Student: The target is the YfcL protein from Alteromonadaceae: MCESVNSDVAKQKFDDFVDATQAYLDGVVVYGNDQELFIASYLTGHFSLVGSNALGLDDYSLAALNRYMLESLEKAYANNEVQGQDQVQVSALWQRLFVEADVLA

The starting antibody Fv, numbered sequentially along each chain, is: VH: QVQLVQSGAEVKKPGSSVKVSCKASGGIFPFSFIGWVRQAPGQGLEWMGVIDLGFRTTDYPQRFQGRVTITADESTATAYMELRSLRSDDTAVYYCARIKQKRRLGKLKVYWGQGTLVTVSS VL: DIQMTQSPSSLSASVGDRVTITCRASDMIYNSLNWYQHKPGEAPKLLIYSASTLQTGVPSRFSGSGSGTDFTLTINNLQPEDFATYYCQQDYGPTPSFGGGTKVEIK

Predicted complex (target, then binder):
């Protein structure tokens, strides 16, 4: 089974999405209010870890990235790292970013 | 490479409103920040506000609060700036800008529209 | 809102000159200071961001320095294409703001 061409395209799409997402989240530091900054900073922590782990596992599918993100957030929510409305806002922001993944990438 | 194309020049009467469009040519309007800046004749650059396409929120300087509305339509890759209750001193060239900030990498990219002249006269 | 005070408002210079433009913020902005060049009929052009980082494609005769509240743009060996108006801009707060501008005119 030859995946070399598909692997290069998948890696480029993955890298483009990571770059765009990091740039957006960094922009919230400049333009966001205190709550938006908190939500974006929390998501950045998870996204950076998940992205780094995906690279270490050589897994460049955006669907896998989303699955890893949802698992990471679910685990954090279960451990009460953030609660209530903040959980809703973090998940909503991630879902908006991921729904636009094909557009961003 | 993103190019921003703005709507054409407009002539308006005092008391009316204007809505300037800013379209990302190439069809994709990725999550980012779209800012608006104007320059009146003989004056400096003036920040008018920004829309955050991720949270769908806006922020305006106090002097424009209540008079300006910035919106976006992601399906058409177009941002809009509406300025209401126009006065003669609102005559200016209006620019949109897409702002891509990468603080952790120390990079900033700003992509400008070509500008839209709005003339407010009786 | 953070106010930016820029000086001088204008200056006259010759090709080959060294010019210096200063900018002061009303509050601490650390290194969140950008420099723009603006010519009539054109969109503003980002020259320097984060106080001292040259944007890609900007000649090395442009340099920026400073941090905190006091910042300087220096143009060495002024060229004909450098006659323009220069603006500092803070992007530390949620409402960015520009200095009043410095018009660099041919002597």
């Amino acid at each position: 089974m030859c995946e070399s061409v598909n692997s290069d395209v998948a890696k480029q799409k993955f890298d483009d999405f990571v770059d765009a997402t990091q740039a957006y989240l960094d922009g919230v530091v400049v333009y966001g209010n205190d709550q938006e900054l908190f939500i974006a900073s929390y998501l950045t922590g998870h996204f950076s870890l998940v992205g780094s782990n995906a690279l270490g596992l050589d897994d460049y599918s955006l669907a896998a990235l989303n699955r890893y993100m949802l698992e990471s957030l679910e685990k954090a929510y279960a451990n009460n790292e953030v609660q209530g409305q903040d959980q809703v806002q973090v998940s909503a922001l991630w879902q908006r970013l991921f729904v636009e993944a094909d557009v961003l990438a | 490479q993103v190019q921003l194309v703005q709507s054409g020049a407009e002539v308006k009467k005092p008391g009316s409103s204007v809505k300037v469009s800013c379209k990302a040519s190439g069809g994709i309007f990725p999550f980012s920040f779209i800012g608006w800046v104007r320059q009146a004749p003989g004056q400096g650059l003036e920040w008018m506000g920004v829309i955050d396409l991720g949270f769908r929120t806006t922020d305006y300087p106090q002097r424009f609060q209540g008079r300006v509305t910035i919106t976006a339509d992601e399906s058409t890759a177009t941002a809009y700036m509406e300025l209401r209750s126009l006065r003669s001193d609102d005559t200016a060239v209006y620019y949109c800008a897409r702002i891509k900030q990468k603080r952790r990498l120390g990079k900033l990219k700003v992509y400008w529209g070509q500008g839209t002249l709005v003339t407010v006269s009786s | 809102d953070i106010q930016m005070t820029q000086s001088p408002s204008s200056l006259s210079a010759s090709v080959g000159d060294r010019v210096t433009i200063t900018c002061r913020a009303s509050d601490m902005i650390y290194n969140s200071l950008n420099w723009y060049q603006h010519k009539p009929g054109e969109a503003p052009k980002l020259l320097i961001y984060s106080a001292s980082t040259l944007q890609t494609g900007v000649p090395s005769r442009f340099s920026g320095s400073g941090s905190g509240t006091d910042f300087t743009l220096t143009i060495n060996n002024l060229q004909p294409e450098d006659f323009a108006t220069y603006y500092c801009q803070q992007d530390y707060g949620p409402t960015p703001s520009f200095g009043g501008g410095t018009k660099v005119e041919i002597k």

Tutor: All structures and binding changes here are computational predictions, not observations.

Student: Does heavy G54S, in CDR-H2, gain or lose predicted affinity?

Tutor: It loses affinity. Glycine's backbone hydrogen-bonds to target R96, whereas serine rests against target Y24, and neighboring heavy F55 loses its bond to Y24. This loop probably needs glycine's flexibility.

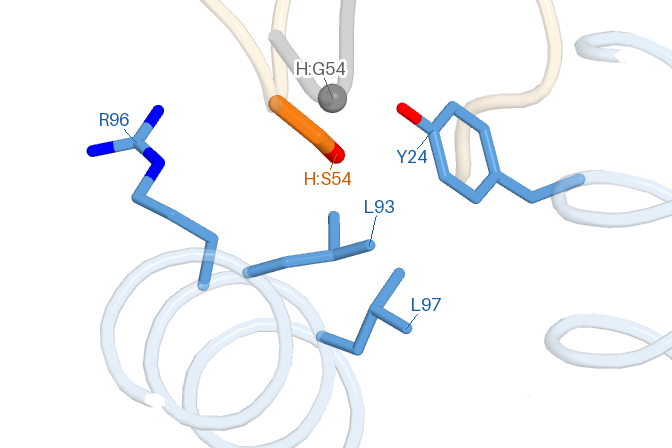
Heavy G54S near target Y24 and R96, with the old residue gray, the new orange and the target blue. Each close-up shows one of several predicted models, with close polar atoms joined by dashes; the discussion ignores those that don't recur across predictions.

Student: Is heavy P30I and K102R with light P96N a predicted gain, loss or neutral?

Tutor: A gain. In CDR-H1, I30 meets target R96, L97 and E100, where proline had no steady contact. In CDR-H3, R102 keeps lysine's salt bridge to target D19 and adds D26 and Q22. Light N96 hydrogen-bonds to target Y31, which proline only leaned on. Any could contribute, and all enter the template, our best design so far.

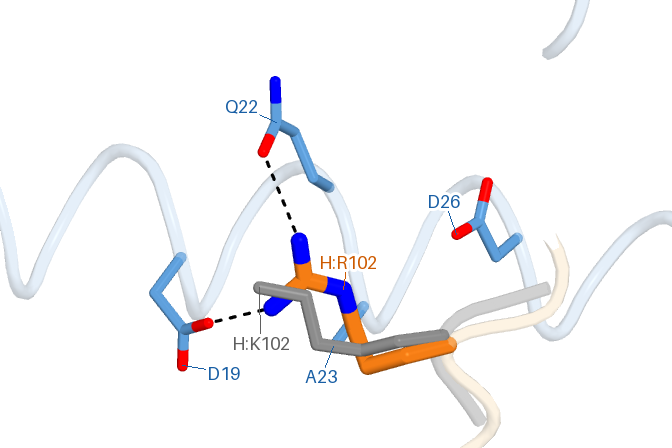
Heavy K102R with target D19, Q22, A23 and D26.

Student: Is the modelled effect of heavy I30N, I99L and R102G positive, negative or null?

Tutor: Strongly negative. N30 retains only target E100, while L99 still meets target Y31. Glycine gives up arginine's salt bridges, a plausible cost, though the edits aren't separated.

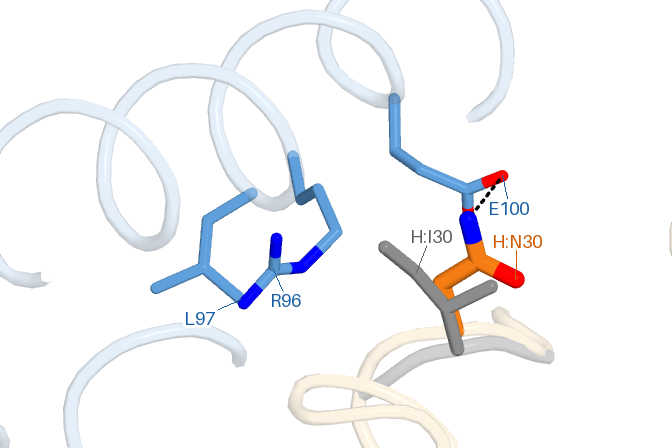
Heavy I30N with target R96, L97 and E100.

Student: True or false: heavy I30Q with F31W is predicted to favor binding.

Tutor: False; it disfavors binding. Q30 hydrogen-bonds to target E100 but leaves R96 and L97. W31 spreads farther than phenylalanine and bonds to the target's L97 backbone, but loses T21. Broader contact doesn't ensure a better fit.

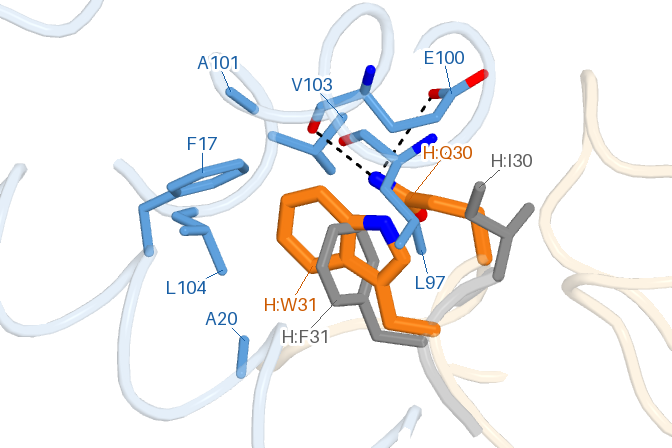
Heavy F31W and I30Q near target F17, A20, L97 and E100.

Student: What happens to predicted binding with heavy R56F?

Tutor: It weakens. Phenylalanine still lies against target R96 and removes a like-charge pairing, yet heavy I30 loses target L97. The contacts don't clearly explain this one.

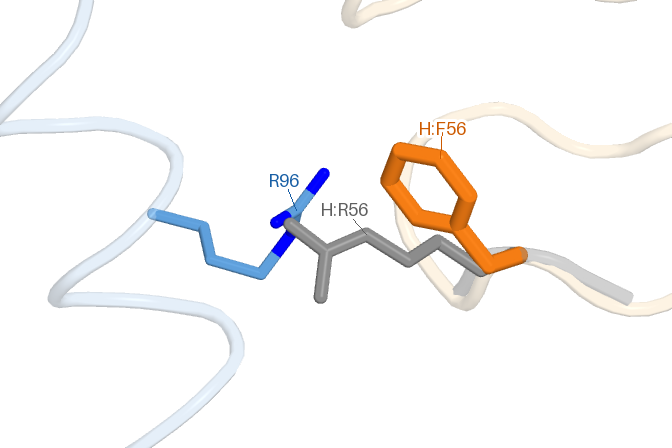
Heavy R56F beside target R96.

Student: Does heavy F31K gain or lose predicted affinity?

Tutor: It gains, and joins the template. Lysine drops target F17 but keeps phenylalanine's contacts with A20, T21, Y24 and L97, adding hydrogen bonds to T21 and the L97 backbone. A greasy stem with a polar tip seems to suit this site.

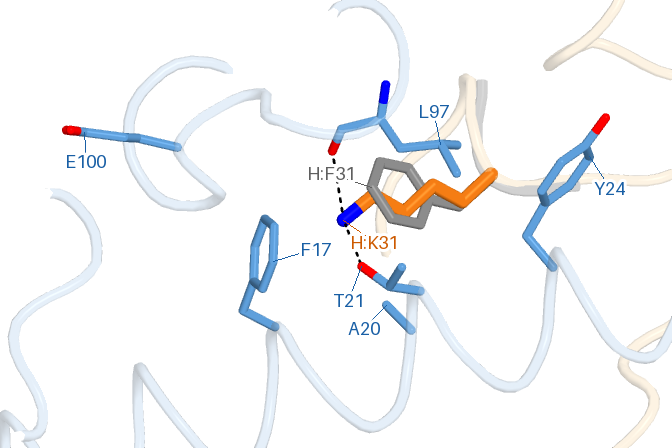
Heavy F31K with target F17, A20, T21, Y24, L97 and E100.

Student: How would you label heavy R102K with light D91L?

Tutor: A predicted loss. Arginine's hold on target D19 and A23 gives way to no steady contact, and heavy K100 also loses both. Light 91 only grazes the target either way, so I suspect the lysine, without proof.

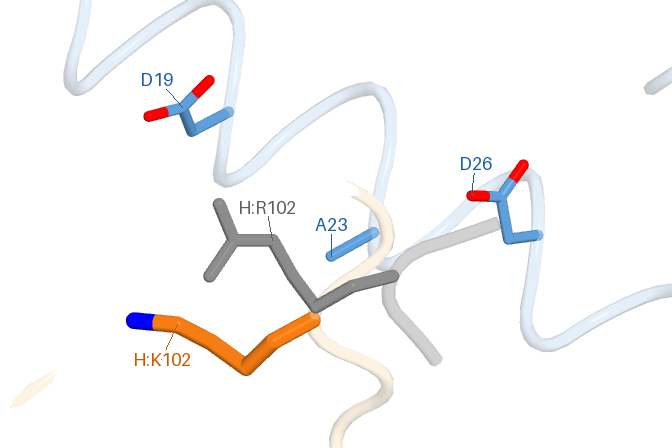
Heavy R102K with target D19, A23 and D26.

Student: Is the computed effect of heavy F33S positive, negative or null?

Tutor: Strongly negative. This CDR-H1 ring covers target Y24, G27, V28 and Y31, and with serine no reliable bound arrangement emerges. A small polar side chain presumably cannot cover that hydrophobic patch.

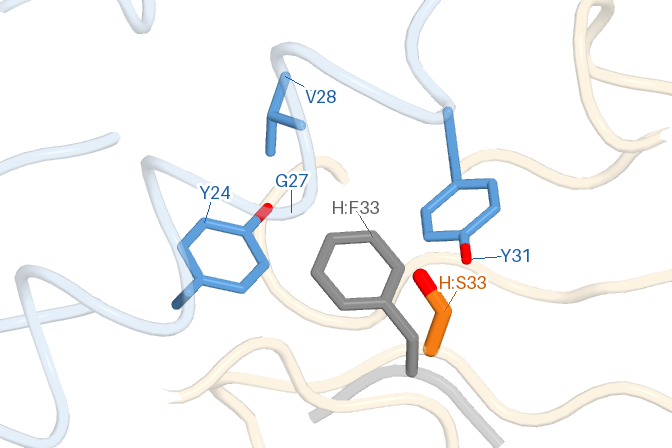
Heavy F33S with target Y24, G27, V28 and Y31.

Student: True or false: heavy R104Q should favor binding.

Tutor: False; predicted binding is about unchanged, so the template stays. This CDR-H3 arginine's hydrogen bonds to target D26 and S48 give way to contact with Q22, suggesting they are dispensable.

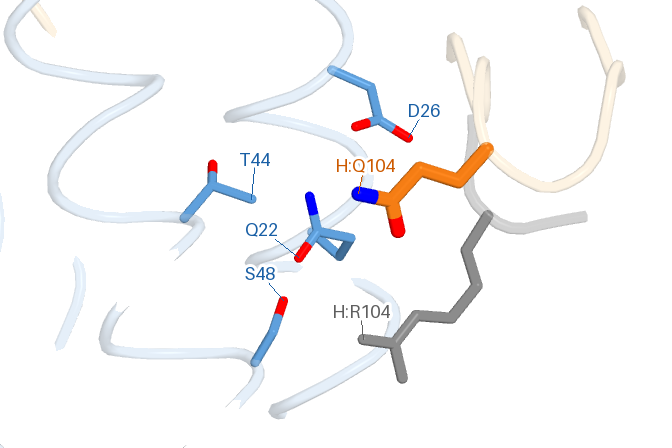
Heavy R104Q with target Q22, D26, T44 and S48.

Student: What happens if we go with heavy D52N and Q101T?

Tutor: Predicted binding improves, and both enter the template. N52 keeps the hydrogen bond to target Y24 without placing a negative charge near E36, and heavy G54 gains a backbone bond to Y24. T101 keeps target G27 but leaves D26. Charge relief may help, though this pair can't establish it.

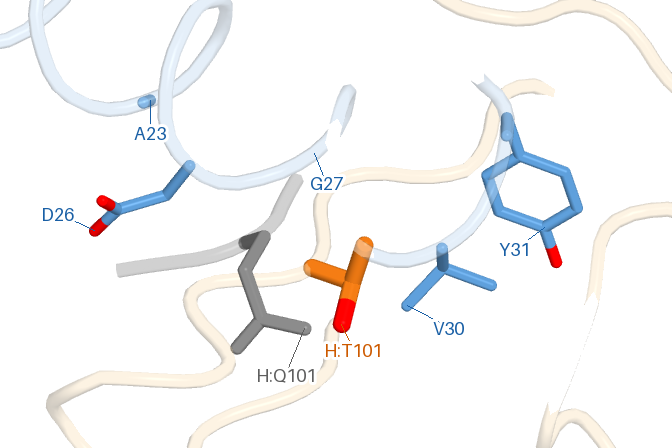
Heavy Q101T near target A23, D26 and G27.

Student: Does heavy F55K gain or lose predicted affinity?

Tutor: It loses a great deal. Phenylalanine nestles among target V28, E36, I39 and L93; with lysine, the model cannot place the binder confidently. Despite E36, this site apparently wants hydrophobic bulk more than a positive charge.

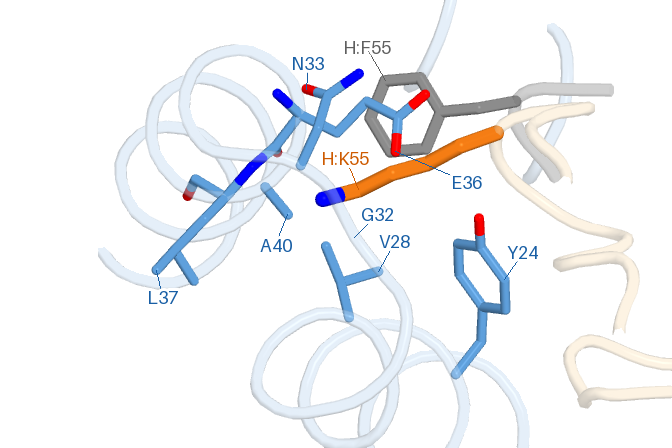
Heavy F55K, laid onto the template's pose, near target Y24, V28 and E36.

Student: Is heavy F33Y with F55W a gain, loss or neutral?

Tutor: A predicted loss. Y33 keeps the ring's contacts and adds hydrogen bonds to the target backbone at Y24 and V28, while W55 loses V28. Either larger side chain may fit less well.

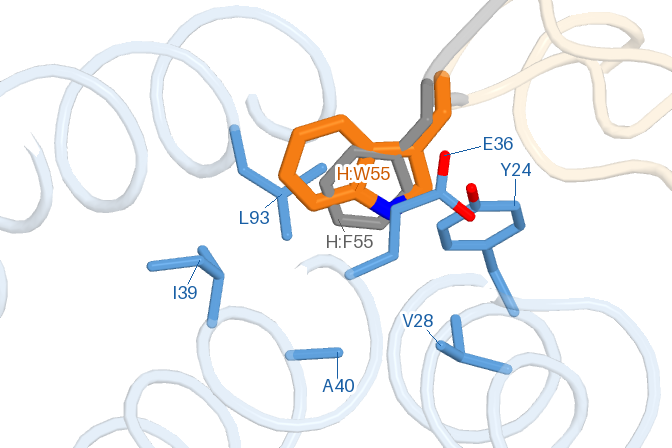
Heavy F55W with target Y24, V28, E36, I39 and L93.

Student: What sign does the predicted effect of heavy I28K with R102G take?

Tutor: Negative. K28, in CDR-H1, touches target D102 as isoleucine does, without a salt bridge. Glycine again forfeits the bridges to target D19 and D26. Heavy R103 picks up D19 and T101 gains hydrogen bonds, apparently without making up the difference.

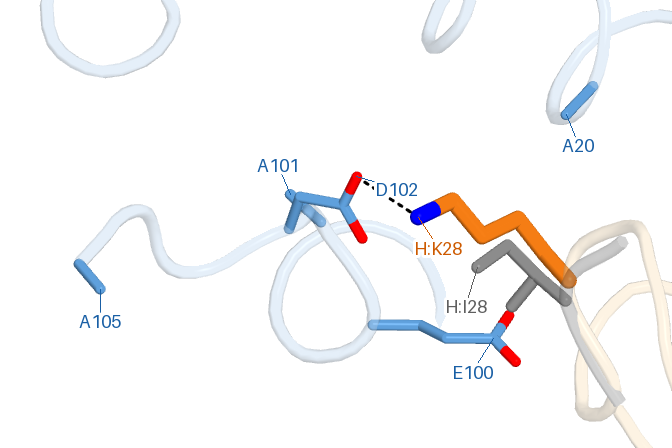
Heavy I28K near target E100, A101, D102 and A105.

Student: True or false: heavy I99Y with light G93I is expected to favor binding.

Tutor: False; it disfavors binding. Heavy 99 still meets target Y31 and light 93 remains marginal, but light N96 loses its hydrogen bond to Y31. The added bulk may crowd that tyrosine.

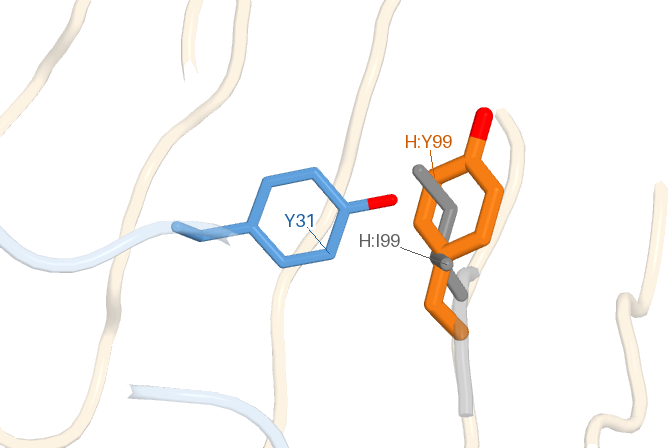
Heavy I99Y beside target Y31.

Student: What happens to predicted binding with heavy N52D?

Tutor: It weakens. Aspartate keeps the bond to target Y24 but restores the negative charge near E36. Heavy G54 loses its Y24 bond, and heavy R102 its D26 bridge. This lone reversal supports asparagine's part in the earlier gain, probably through avoiding repulsion.

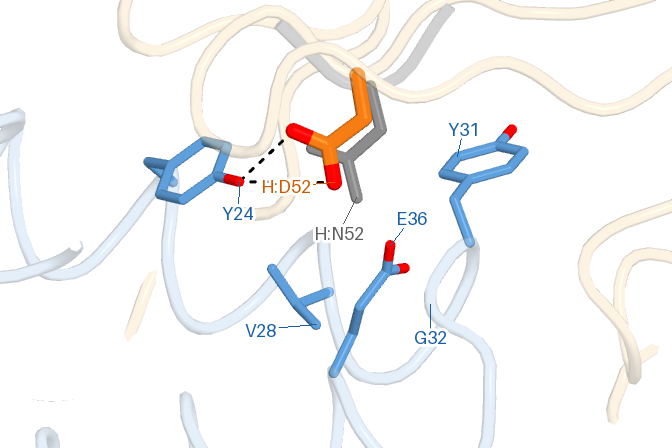
Heavy N52D near target Y24, Y31 and E36.

Student: Do heavy S32I, N52Y and R102Y together gain or lose predicted affinity?

Tutor: They lose heavily, leaving no trustworthy binding pose. In the template, S32 skims target Y24, N52 hydrogen-bonds to it, and R102 pairs with D19 and D26. Crowding and lost charge could both matter.

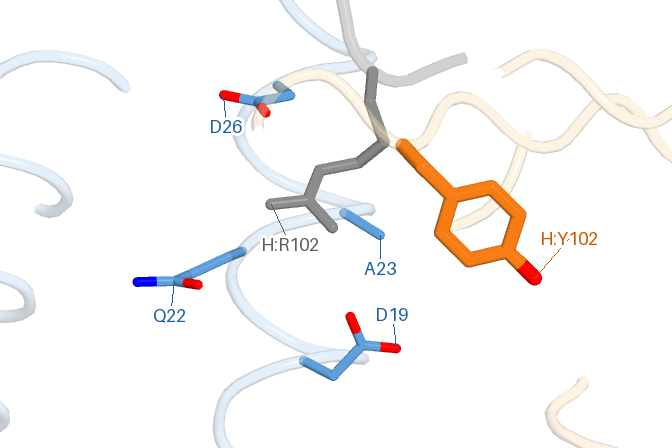
Heavy R102Y, laid onto the template's pose, with target D19, Q22, A23 and D26.

Student: Which candidate is best overall?

Tutor: The one carrying heavy P30I, F31K, D52N, Q101T and K102R with light P96N. It is predicted to bind far better than the start, with a confidently modelled interface: VH: QVQLVQSGAEVKKPGSSVKVSCKASGGIFIKSFIGWVRQAPGQGLEWMGVINLGFRTTDYPQRFQGRVTITADESTATAYMELRSLRSDDTAVYYCARIKTRRRLGKLKVYWGQGTLVTVSS VL: DIQMTQSPSSLSASVGDRVTITCRASDMIYNSLNWYQHKPGEAPKLLIYSASTLQTGVPSRFSGSGSGTDFTLTINNLQPEDFATYYCQQDYGPTNSFGGGTKVEIK

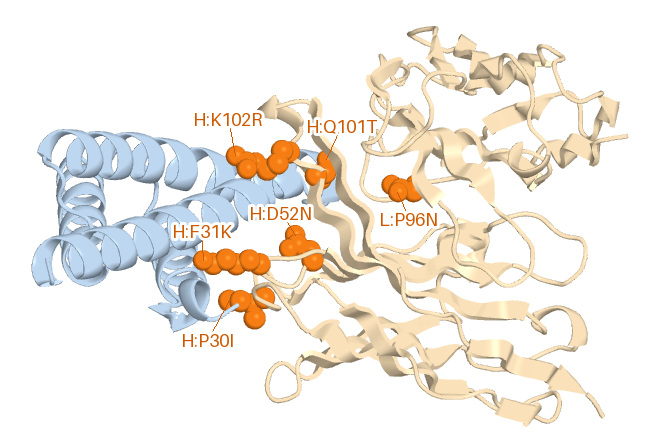
The whole final complex, target pale blue and binder pale orange, with side chains changed from the start as orange spheres.

Student: So what does this target want from a binder?

Tutor: The predictions favor phenylalanine at heavy 33 and 55, covering the hydrophobic surface around target Y24, V28, Y31, I39 and L93. They favor lysine at heavy 31, bonding to target T21 and the L97 backbone, neutral asparagine at heavy 52 near target E36, glycine at heavy 54 and arginine at heavy 56.

Evidence from combined edits also points to arginine at heavy 102 facing target D19 and D26, isoleucine at heavy 30 against target R96, and asparagine at light 96 bonding to target Y31. Heavy 104 tolerates glutamine.

The predictions argue most against serine at heavy 33 and lysine at heavy 55. Avoid aspartate at heavy 52 too, and be wary of removing the charge at heavy 102 or adding bulk around target Y24 and Y31.